# Antibody Fv substitutions against a DUF6924 domain-containing protein

The target was a DUF6924 domain-containing protein from an unclassified Siphonobacter.

Target sequence: MATIPETEFPLILRTDFSNNDLVNMLYEEALKGNQEDEYTPYVEVLNDQSFEGFTPQDLLKLIPKDYAHNFMFILDSLTIQHPEHPFICLSLSEFTFGETLRFIPKELYILESNLFTANMLFEEFIDKTDIDGIFRATGWYS

Starting Fv, numbered sequentially along each chain: VH: EVQLQQSGPELEKPGASVKISCKASGYTITSYNMNWVKQSNGKSLEWIGNIYRYNGGTSYNQKFKGRATLTVDKSSSTAYMQLKSLTSEDSAVYYCARFDNHNLALDYWGQGTTLTVSS VL: DIQMTQSPASLSASVGETVTITCRASKNIRGYLAWYQQKQGKSPQLLVYNAKKLAEGVPSRFSGSGSGTQFSLKINSLQPEDFGSYYCQHAVGGSLTFGGGTKLEIK

Co-folded model of the target and the binder:
Amino acid sequence: MATIPETEFPLILRTDFSNNDLVNMLYEEALKGNQEDEYTPYVEVLNDQSFEGFTPQDLLKLIPKDYAHNFMFILDSLTIQHPEHPFICLSLSEFTFGETLRFIPKELYILESNLFTANMLFEEFIDKTDIDGIFRATGWYS
Amino acid sequence: EVQLQQSGPELEKPGASVKISCKASGYTITSYNMNWVKQSNGKSLEWIGNIYRYNGGTSYNQKFKGRATLTVDKSSSTAYMQLKSLTSEDSAVYYCARFDNHNLALDYWGQGTTLTVSS
Amino acid sequence: DIQMTQSPASLSASVGETVTITCRASKNIRGYLAWYQQKQGKSPQLLVYNAKKLAEGVPSRFSGSGSGTQFSLKINSLQPEDFGSYYCQHAVGGSLTFGGGTKLEIK
């Protein structure tokens, strides 16, 4: 029976178990953060095969009452198959509950830090995705 | 070149309202969240609230909810903090400060506005 | 609600000494902590962000450390311009909280 655990940090929840070597490389890239500014994303990885094939809608039904985090990340089949390996960010916030966006792994720290501090709203990230709906922080660094 | 220029000192009576301005130059005011901070007795710093650049939404320290109102006027590049129902405990220096996305910190501060509330 | 406990509240030191100021959070704030310096009669200025990263133009005699709930600001070889007040600050969930401050005075 699949349950979403209470954790100190937001989850990266895995839903596709077909390619462990690639997934481990993607975790390394996503968790690298920004070493120049000493950003390290504060997340916990959940590799539980009971979540295989779950959609964001499936996961929303499993969110505990009074869950501590207002977002989570998902590694799914499209993350594995797409050449840029975009993760999902799933909003658990009251006003954007259940909304999603895609982002490339190296930008995970931007989402984690700005959403945790509430410096940026989830809808700001949606508006900053590229035309194809993937957040790449285009033009954001300079 | 980034500057936050606040309005001058205020002298008010208990029960009045005050509106302090903070004019931004050297950047686009709606590119950063604006925060307001109270400094009492030249020592303690107390966050009042934040106004989001994205939609003008606000968040407030619970101690100031209902009394403080934060706004931004894009056309004049000016942020405002209004504080109503003044008491002598509101006598303080008030700062505006912008919150930087990169540093996740208050990177530029206004020069401060002294408010004196006395009968 | 997160409380920040900053110590000491005041500190006297001589030029050339090394001092350490501490900040404790009531909950895990990760590394999202900043330090500010306020010289007498001036507004605060950003000194350290992300607990450890010096803001632009800050001398290397300043260093920040810590994560989670325990943080420190160390000033090596104090200079006359370092005297003033120091504040820690965190941001969580759209709220900012400052420590109570440390007044650093010349002995």

Nothing was measured experimentally: all structures and effects on binding were computed predictions.

## Step 1: heavy-chain Tyr54Leu and light-chain Tyr49Leu

Together, heavy-chain Tyr54Leu and light-chain Tyr49Leu greatly decreased predicted affinity. Tyr54, in CDR-H2, had rested against target Glu123, Glu124 and Asp127 and hydrogen-bonded to the last, while framework Tyr49 had bonded to target Asp37. Leucine side chains cannot form these bonds, but the variant could not be placed reliably, so the cause remained uncertain. The starting design stayed the incumbent.

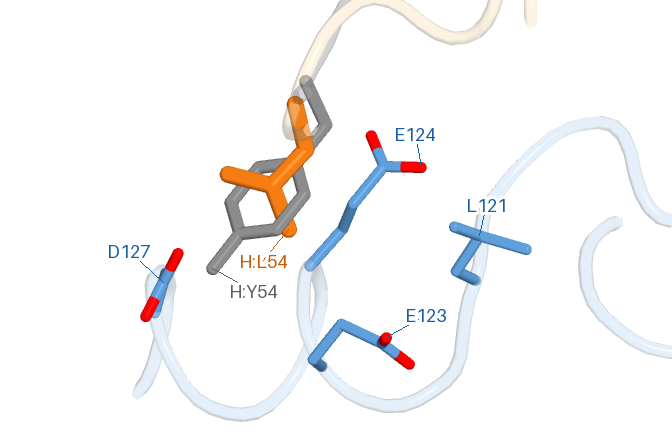
Heavy-chain Tyr54Leu, with the old side chain gray, the new one orange, and target Leu121, Glu123, Glu124 and Asp127 blue. The close-ups each come from a single predicted structure, whose polar contacts are dashed; some don't hold up in repeat predictions, and the text doesn't count them.

## Step 2: heavy-chain Asn55Tyr

Next to the incumbent, the heavy-chain Asn55Tyr variant was predicted to bind far worse, and it was discarded. This CDR-H2 asparagine had only grazed target Leu121. There may have been no room for a ring, although no dependable structure emerged to show this.

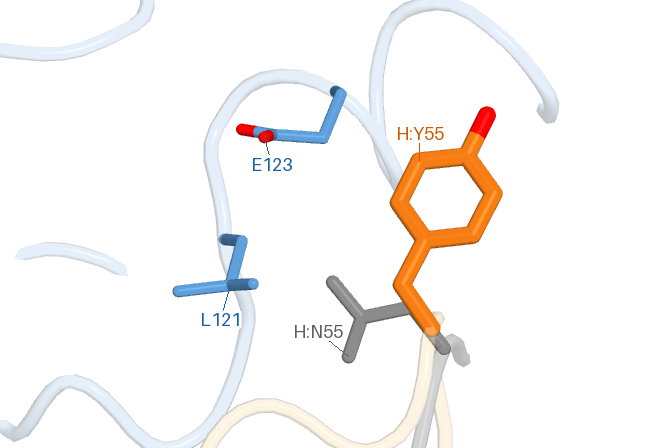
Heavy-chain Asn55Tyr with target Leu121 and Glu123.

## Step 3: light-chain Leu96Arg

With light-chain Leu96Arg applied, binding was expected to strengthen, and the variant became the incumbent. The CDR-L3 leucine had made no consistent contact, whereas arginine hydrogen-bonded to the backbone of target Thr117. This long-reaching donor apparently outweighed the loss of packing between light-chain Ala91 and the same threonine.

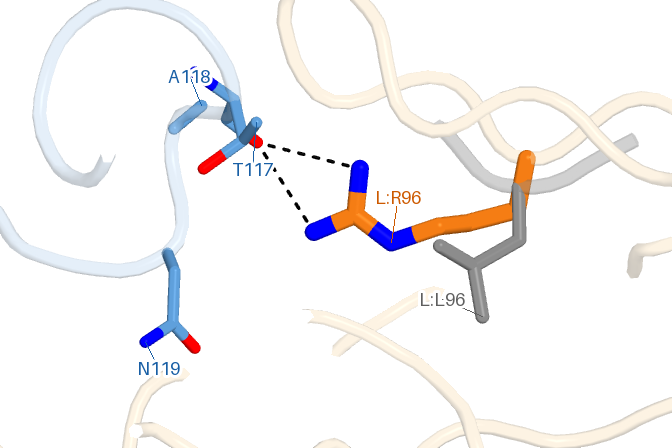
Light-chain Leu96Arg with target Thr117, Ala118 and Asn119.

## Step 4: light-chain Arg30Tyr and Gly31Lys

Light-chain Arg30Tyr and Gly31Lys, both in CDR-L1, lowered predicted affinity and were not kept. Tyrosine preserved arginine's packing against target Phe9, Tyr42 and Phe116, but not its salt bridge to Glu112. Lysine exchanged glycine's backbone bond to target Tyr42 for a bond to the Thr40 backbone and contact with Tyr39 and Tyr42, while light-chain Tyr32 lost contact with Tyr42. The missing salt bridge was a plausible cause, though not an isolated one.

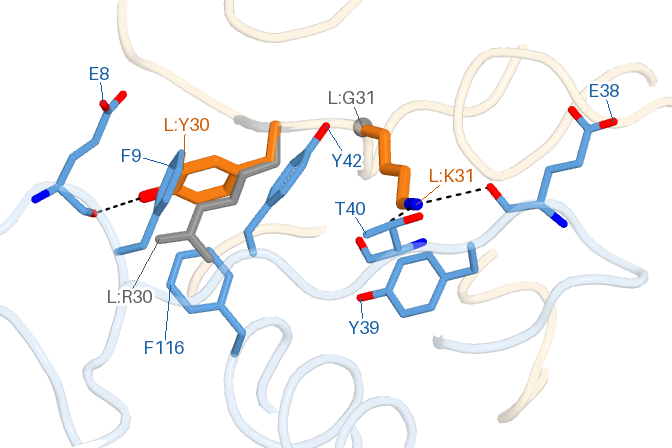
Light-chain Arg30Tyr and Gly31Lys with target residues including Phe9, Tyr39, Thr40, Tyr42 and Phe116.

## Step 5: light-chain Val92Ala and Gly93Arg

The variant carrying light-chain Val92Ala and Gly93Arg was modelled to bind about as well as the incumbent, which was retained. Ala92 still touched target Phe116, Arg93 added packing there while keeping its backbone hydrogen bond, and light-chain Ala91 regained target Thr117. Either these contacts mattered little or opposing effects cancelled.

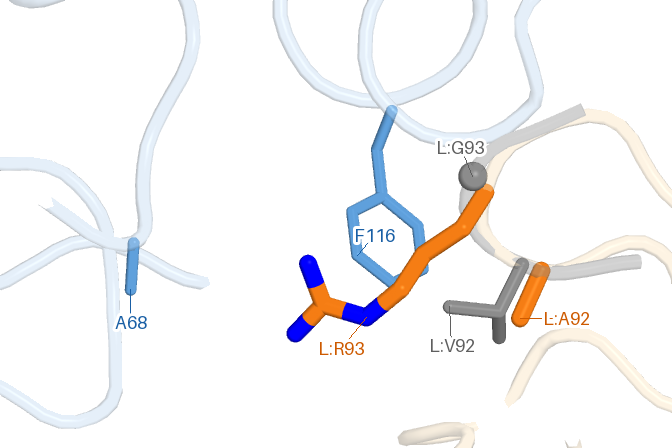
Light-chain Val92Ala and Gly93Arg with target Ala68 and Phe116.

## Step 6: light-chain Val92Ala

When light-chain Val92Ala was applied alone, predicted binding strengthened, and the substitution was carried forward. Alanine kept the contact with target Phe116 and light-chain Ala91 again met target Thr117, although light-chain Arg30 lost a bond to the target Glu8 backbone. The smaller side chain may have let CDR-L3 settle more snugly. By comparison, Gly93Arg appeared to have cancelled this benefit in step 5.

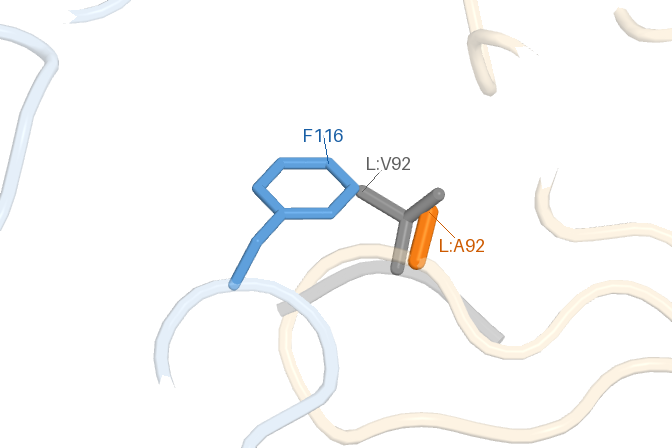
Light-chain Val92Ala with target Phe116.

## Step 7: light-chain Arg30Tyr

On its own, light-chain Arg30Tyr sharply decreased predicted affinity and was rejected. The Fv adopted a different pose, with tyrosine against target Glu123, in place of arginine's contacts with Phe9, Tyr42, Phe116 and Glu112. This suggested that arginine, whose flat cationic group suits both aromatic rings and carboxylates, helped to orient the antibody.

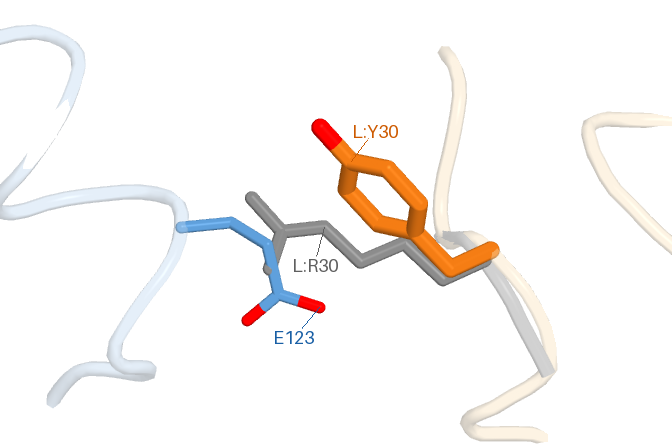
Light-chain Arg30Tyr with target Glu123, the previous binder superimposed on the new pose.

## Step 8: light-chain Tyr49Arg and Ala91Ser

With light-chain Tyr49Arg and Ala91Ser, the Fv was predicted to bind better than the incumbent and replaced it. At position 49, a hydrogen bond to target Asp37 became a salt bridge, while Ser91 maintained packing against target Thr117. Light-chain Lys52 and Lys53 gained contact with target Glu38, but two hydrogen bonds to target Glu38 and Tyr39 disappeared. Positive charge plausibly suited this acidic loop, although neither substitution was tested separately.

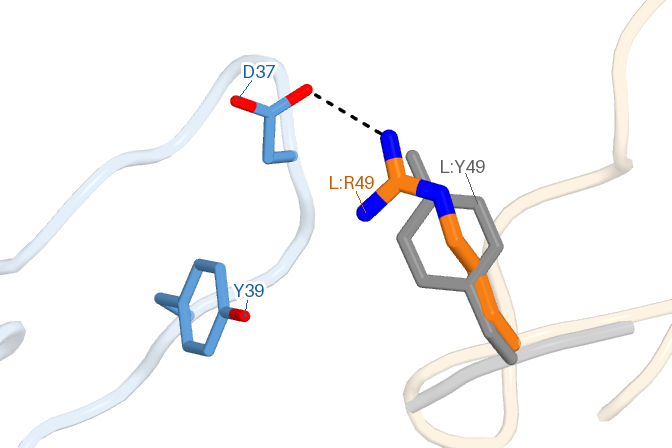
Light-chain Tyr49Arg with target Asp37 and Tyr39.

## Step 9: heavy-chain Leu104Phe and light-chain Gly93Arg

Combining heavy-chain Leu104Phe with light-chain Gly93Arg was expected to weaken binding greatly, and the incumbent stood. In CDR-H3, phenylalanine kept target Ser113 and Asn119 but traded Tyr39 for Asn114 and Thr117. Arg93 again lay against target Phe116. Heavy-chain Asn101 and His102 and light-chain Gly31 lost hydrogen bonds to target Asn119, Asp37 and Tyr42, respectively, suggesting that added bulk disturbed the surrounding fit.

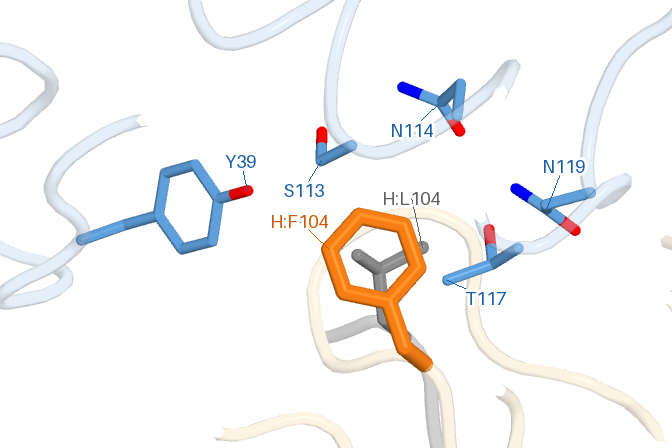
Heavy-chain Leu104Phe with target Tyr39, Ser113, Asn114, Thr117 and Asn119.

## Step 10: heavy-chain Leu104Phe

Heavy-chain Leu104Phe alone reduced computed affinity and was dropped. The ring made the same exchange of contacts, and target Asp37 lost both its hydrogen bond to heavy-chain His102 and its salt bridge to light-chain Arg49. Leucine probably fitted better between the target's acidic loop and the helix bearing Ser113. The steeper decline in step 9 again implicated light-chain Gly93Arg.

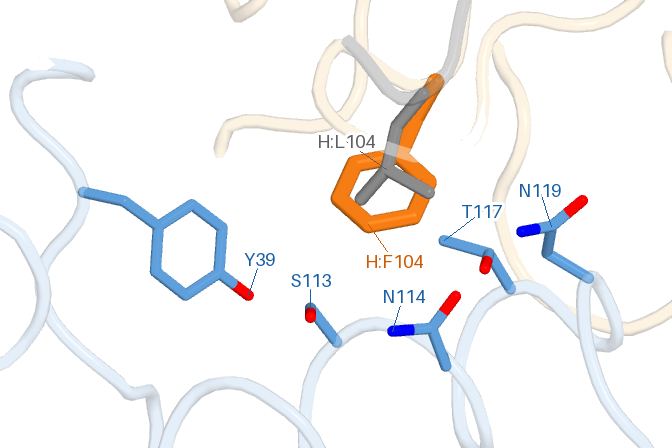
Heavy-chain Leu104Phe among target Tyr39, Ser113, Asn114, Thr117 and Asn119.

## Step 11: light-chain Arg30Tyr and Gly93Arg

Relative to the incumbent, the variant with light-chain Arg30Tyr and Gly93Arg was predicted to bind far worse, and it was set aside. Tyr30 retained the aromatic contacts and bonded to the target Glu8 backbone, but the Glu112 salt bridge was gone. Arg93 added a bond to the target Ala68 backbone and packing against Phe116. These additions apparently could not compensate for replacing both original residues.

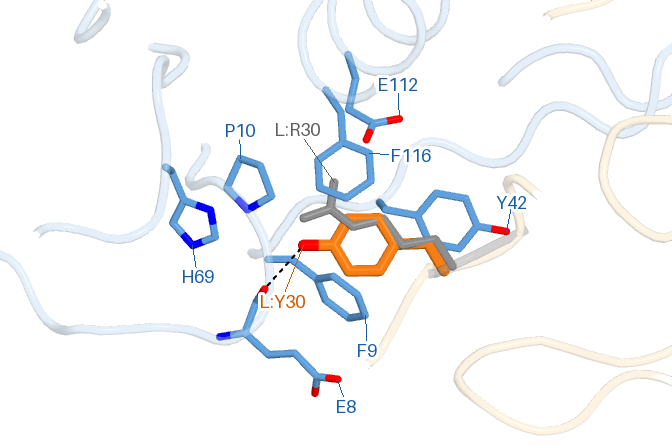
Light-chain Arg30Tyr with target residues including Glu8, Phe9, Tyr42, Glu112 and Phe116.

## Step 12: light-chain Gly31Lys

With light-chain Gly31Lys, binding was expected to persist essentially unchanged, so glycine stayed. Lysine formed a salt bridge and a backbone-directed hydrogen bond with target Glu38, and lay against Glu38 and Tyr42. Losses may have balanced these gains: target Tyr42 lost its bond to the Gly31 backbone and its packing with light-chain Tyr32, and heavy-chain His102 no longer bonded to target Asp37.

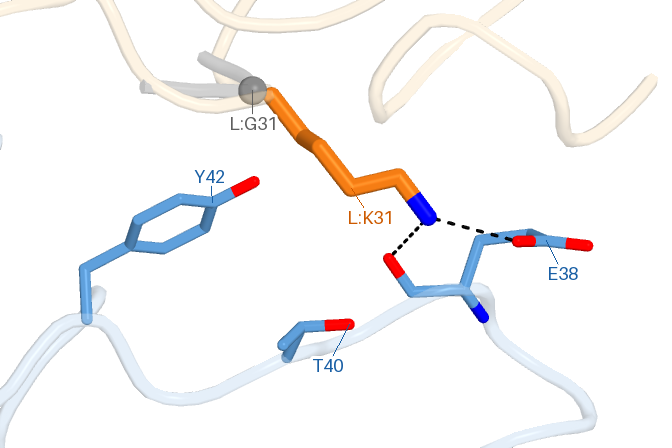
Light-chain Gly31Lys with target Glu38, Thr40 and Tyr42.

## Step 13: light-chain Arg30Val

Light-chain Arg30Val decreased modelled affinity and was not adopted. Valine touched target Phe9 and Tyr42 but neither reached Phe116 nor paired with Glu112. Light-chain Gly31 and Lys52 also lost their contacts with target Tyr42 and Glu38, respectively. Both length and charge therefore seemed to matter here.

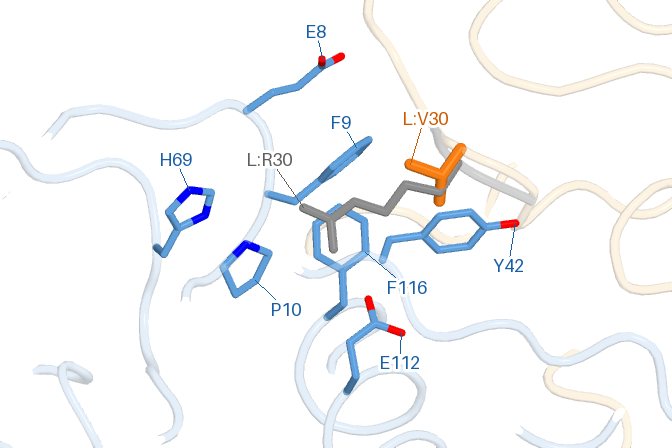
Light-chain Arg30Val with target residues including Phe9, Tyr42, Glu112 and Phe116.

## Step 14: heavy-chain Tyr52Phe and light-chain Arg30Leu

The variant pairing heavy-chain Tyr52Phe with light-chain Arg30Leu was predicted to bind worse than the incumbent, which remained. Phe52 still rested on target Leu121 but lacked the hydroxyl that had bonded to the Ala118 backbone. Leu30 kept the aromatic partners without the salt bridge to target Glu112. Heavy-chain His102 and Leu104 also lost contacts with target Tyr39 and Asn119, respectively. Packing without polar partners seemed insufficient, though the cost could not be assigned to either substitution.

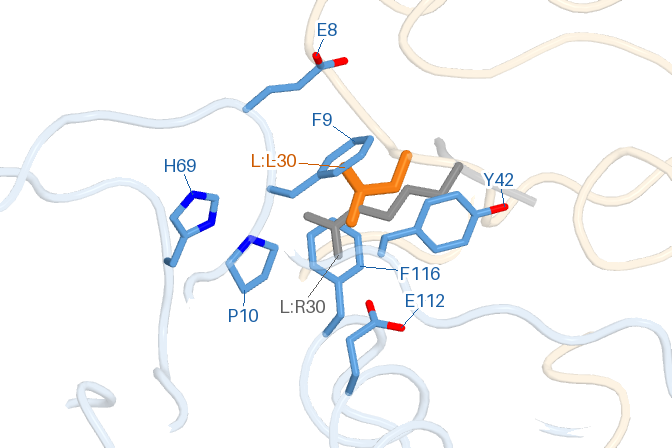
Light-chain Arg30Leu with target residues including Phe9, Tyr42, Glu112 and Phe116.

## Step 15: heavy-chain Tyr54Gly

When heavy-chain Tyr54Gly was applied, predicted binding weakened, and tyrosine was retained. Glycine made no lasting contact, forfeiting the packing along target Glu123, Glu124 and Asp127 and the hydrogen bond to Asp127. The ring and its hydroxyl thus appeared to help hold this acidic helix.

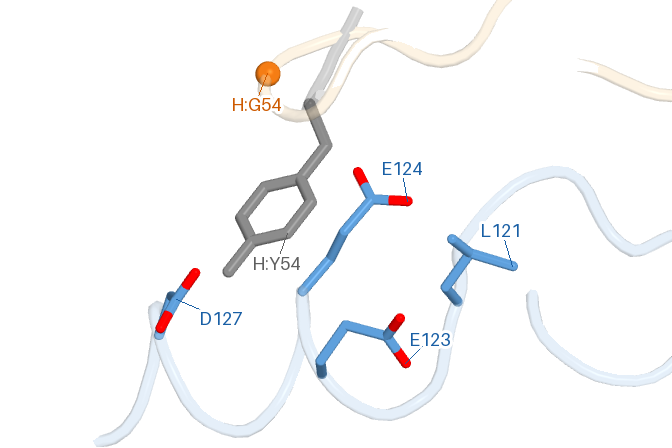
Heavy-chain Tyr54Gly with target Leu121, Glu123, Glu124 and Asp127.

## The final design and the target's preferences

The best design arose at step 8 and carried light-chain Tyr49Arg, Ala91Ser, Val92Ala and Leu96Arg, with the heavy chain unchanged. It was predicted to bind far better than the starting Fv, and its interface was modelled with confidence.

Final sequence: VH: EVQLQQSGPELEKPGASVKISCKASGYTITSYNMNWVKQSNGKSLEWIGNIYRYNGGTSYNQKFKGRATLTVDKSSSTAYMQLKSLTSEDSAVYYCARFDNHNLALDYWGQGTTLTVSS VL: DIQMTQSPASLSASVGETVTITCRASKNIRGYLAWYQQKQGKSPQLLVRNAKKLAEGVPSRFSGSGSGTQFSLKINSLQPEDFGSYYCQHSAGGSRTFGGGTKLEIK

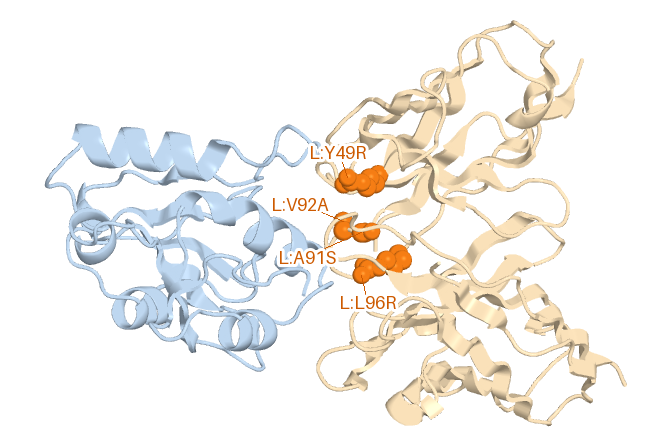
The final complex, with the target pale blue, the binder pale orange and the substituted side chains as orange spheres.

The predictions favored light-chain arginines with specific partners: at position 30, among target Phe9, Tyr42 and Phe116 and paired with Glu112; at 96, reaching the target Thr117 backbone; and, tested only alongside Ser91, at 49 opposite target Asp37. Beside target Phe116 they favored small residues, light-chain Ala92 and Gly93, with the CDR-L3 backbone supplying hydrogen bonds.

In the heavy chain, they favored leucine over phenylalanine at 104, tyrosine at 54 against the acidic helix and, less certainly, tyrosine at 52. Light-chain Tyr32, bonded to target Glu112, and heavy-chain Asn33, bonded to target Asn119, also carried the modelled interface but were never varied.

The predictions disfavored uncharged replacements for light-chain Arg30, arginine at light-chain 93, and the aromatic rings tried at heavy-chain 55 and 104. Extra contacts or positive charge did not by themselves ensure better predicted binding, even against this acidic surface.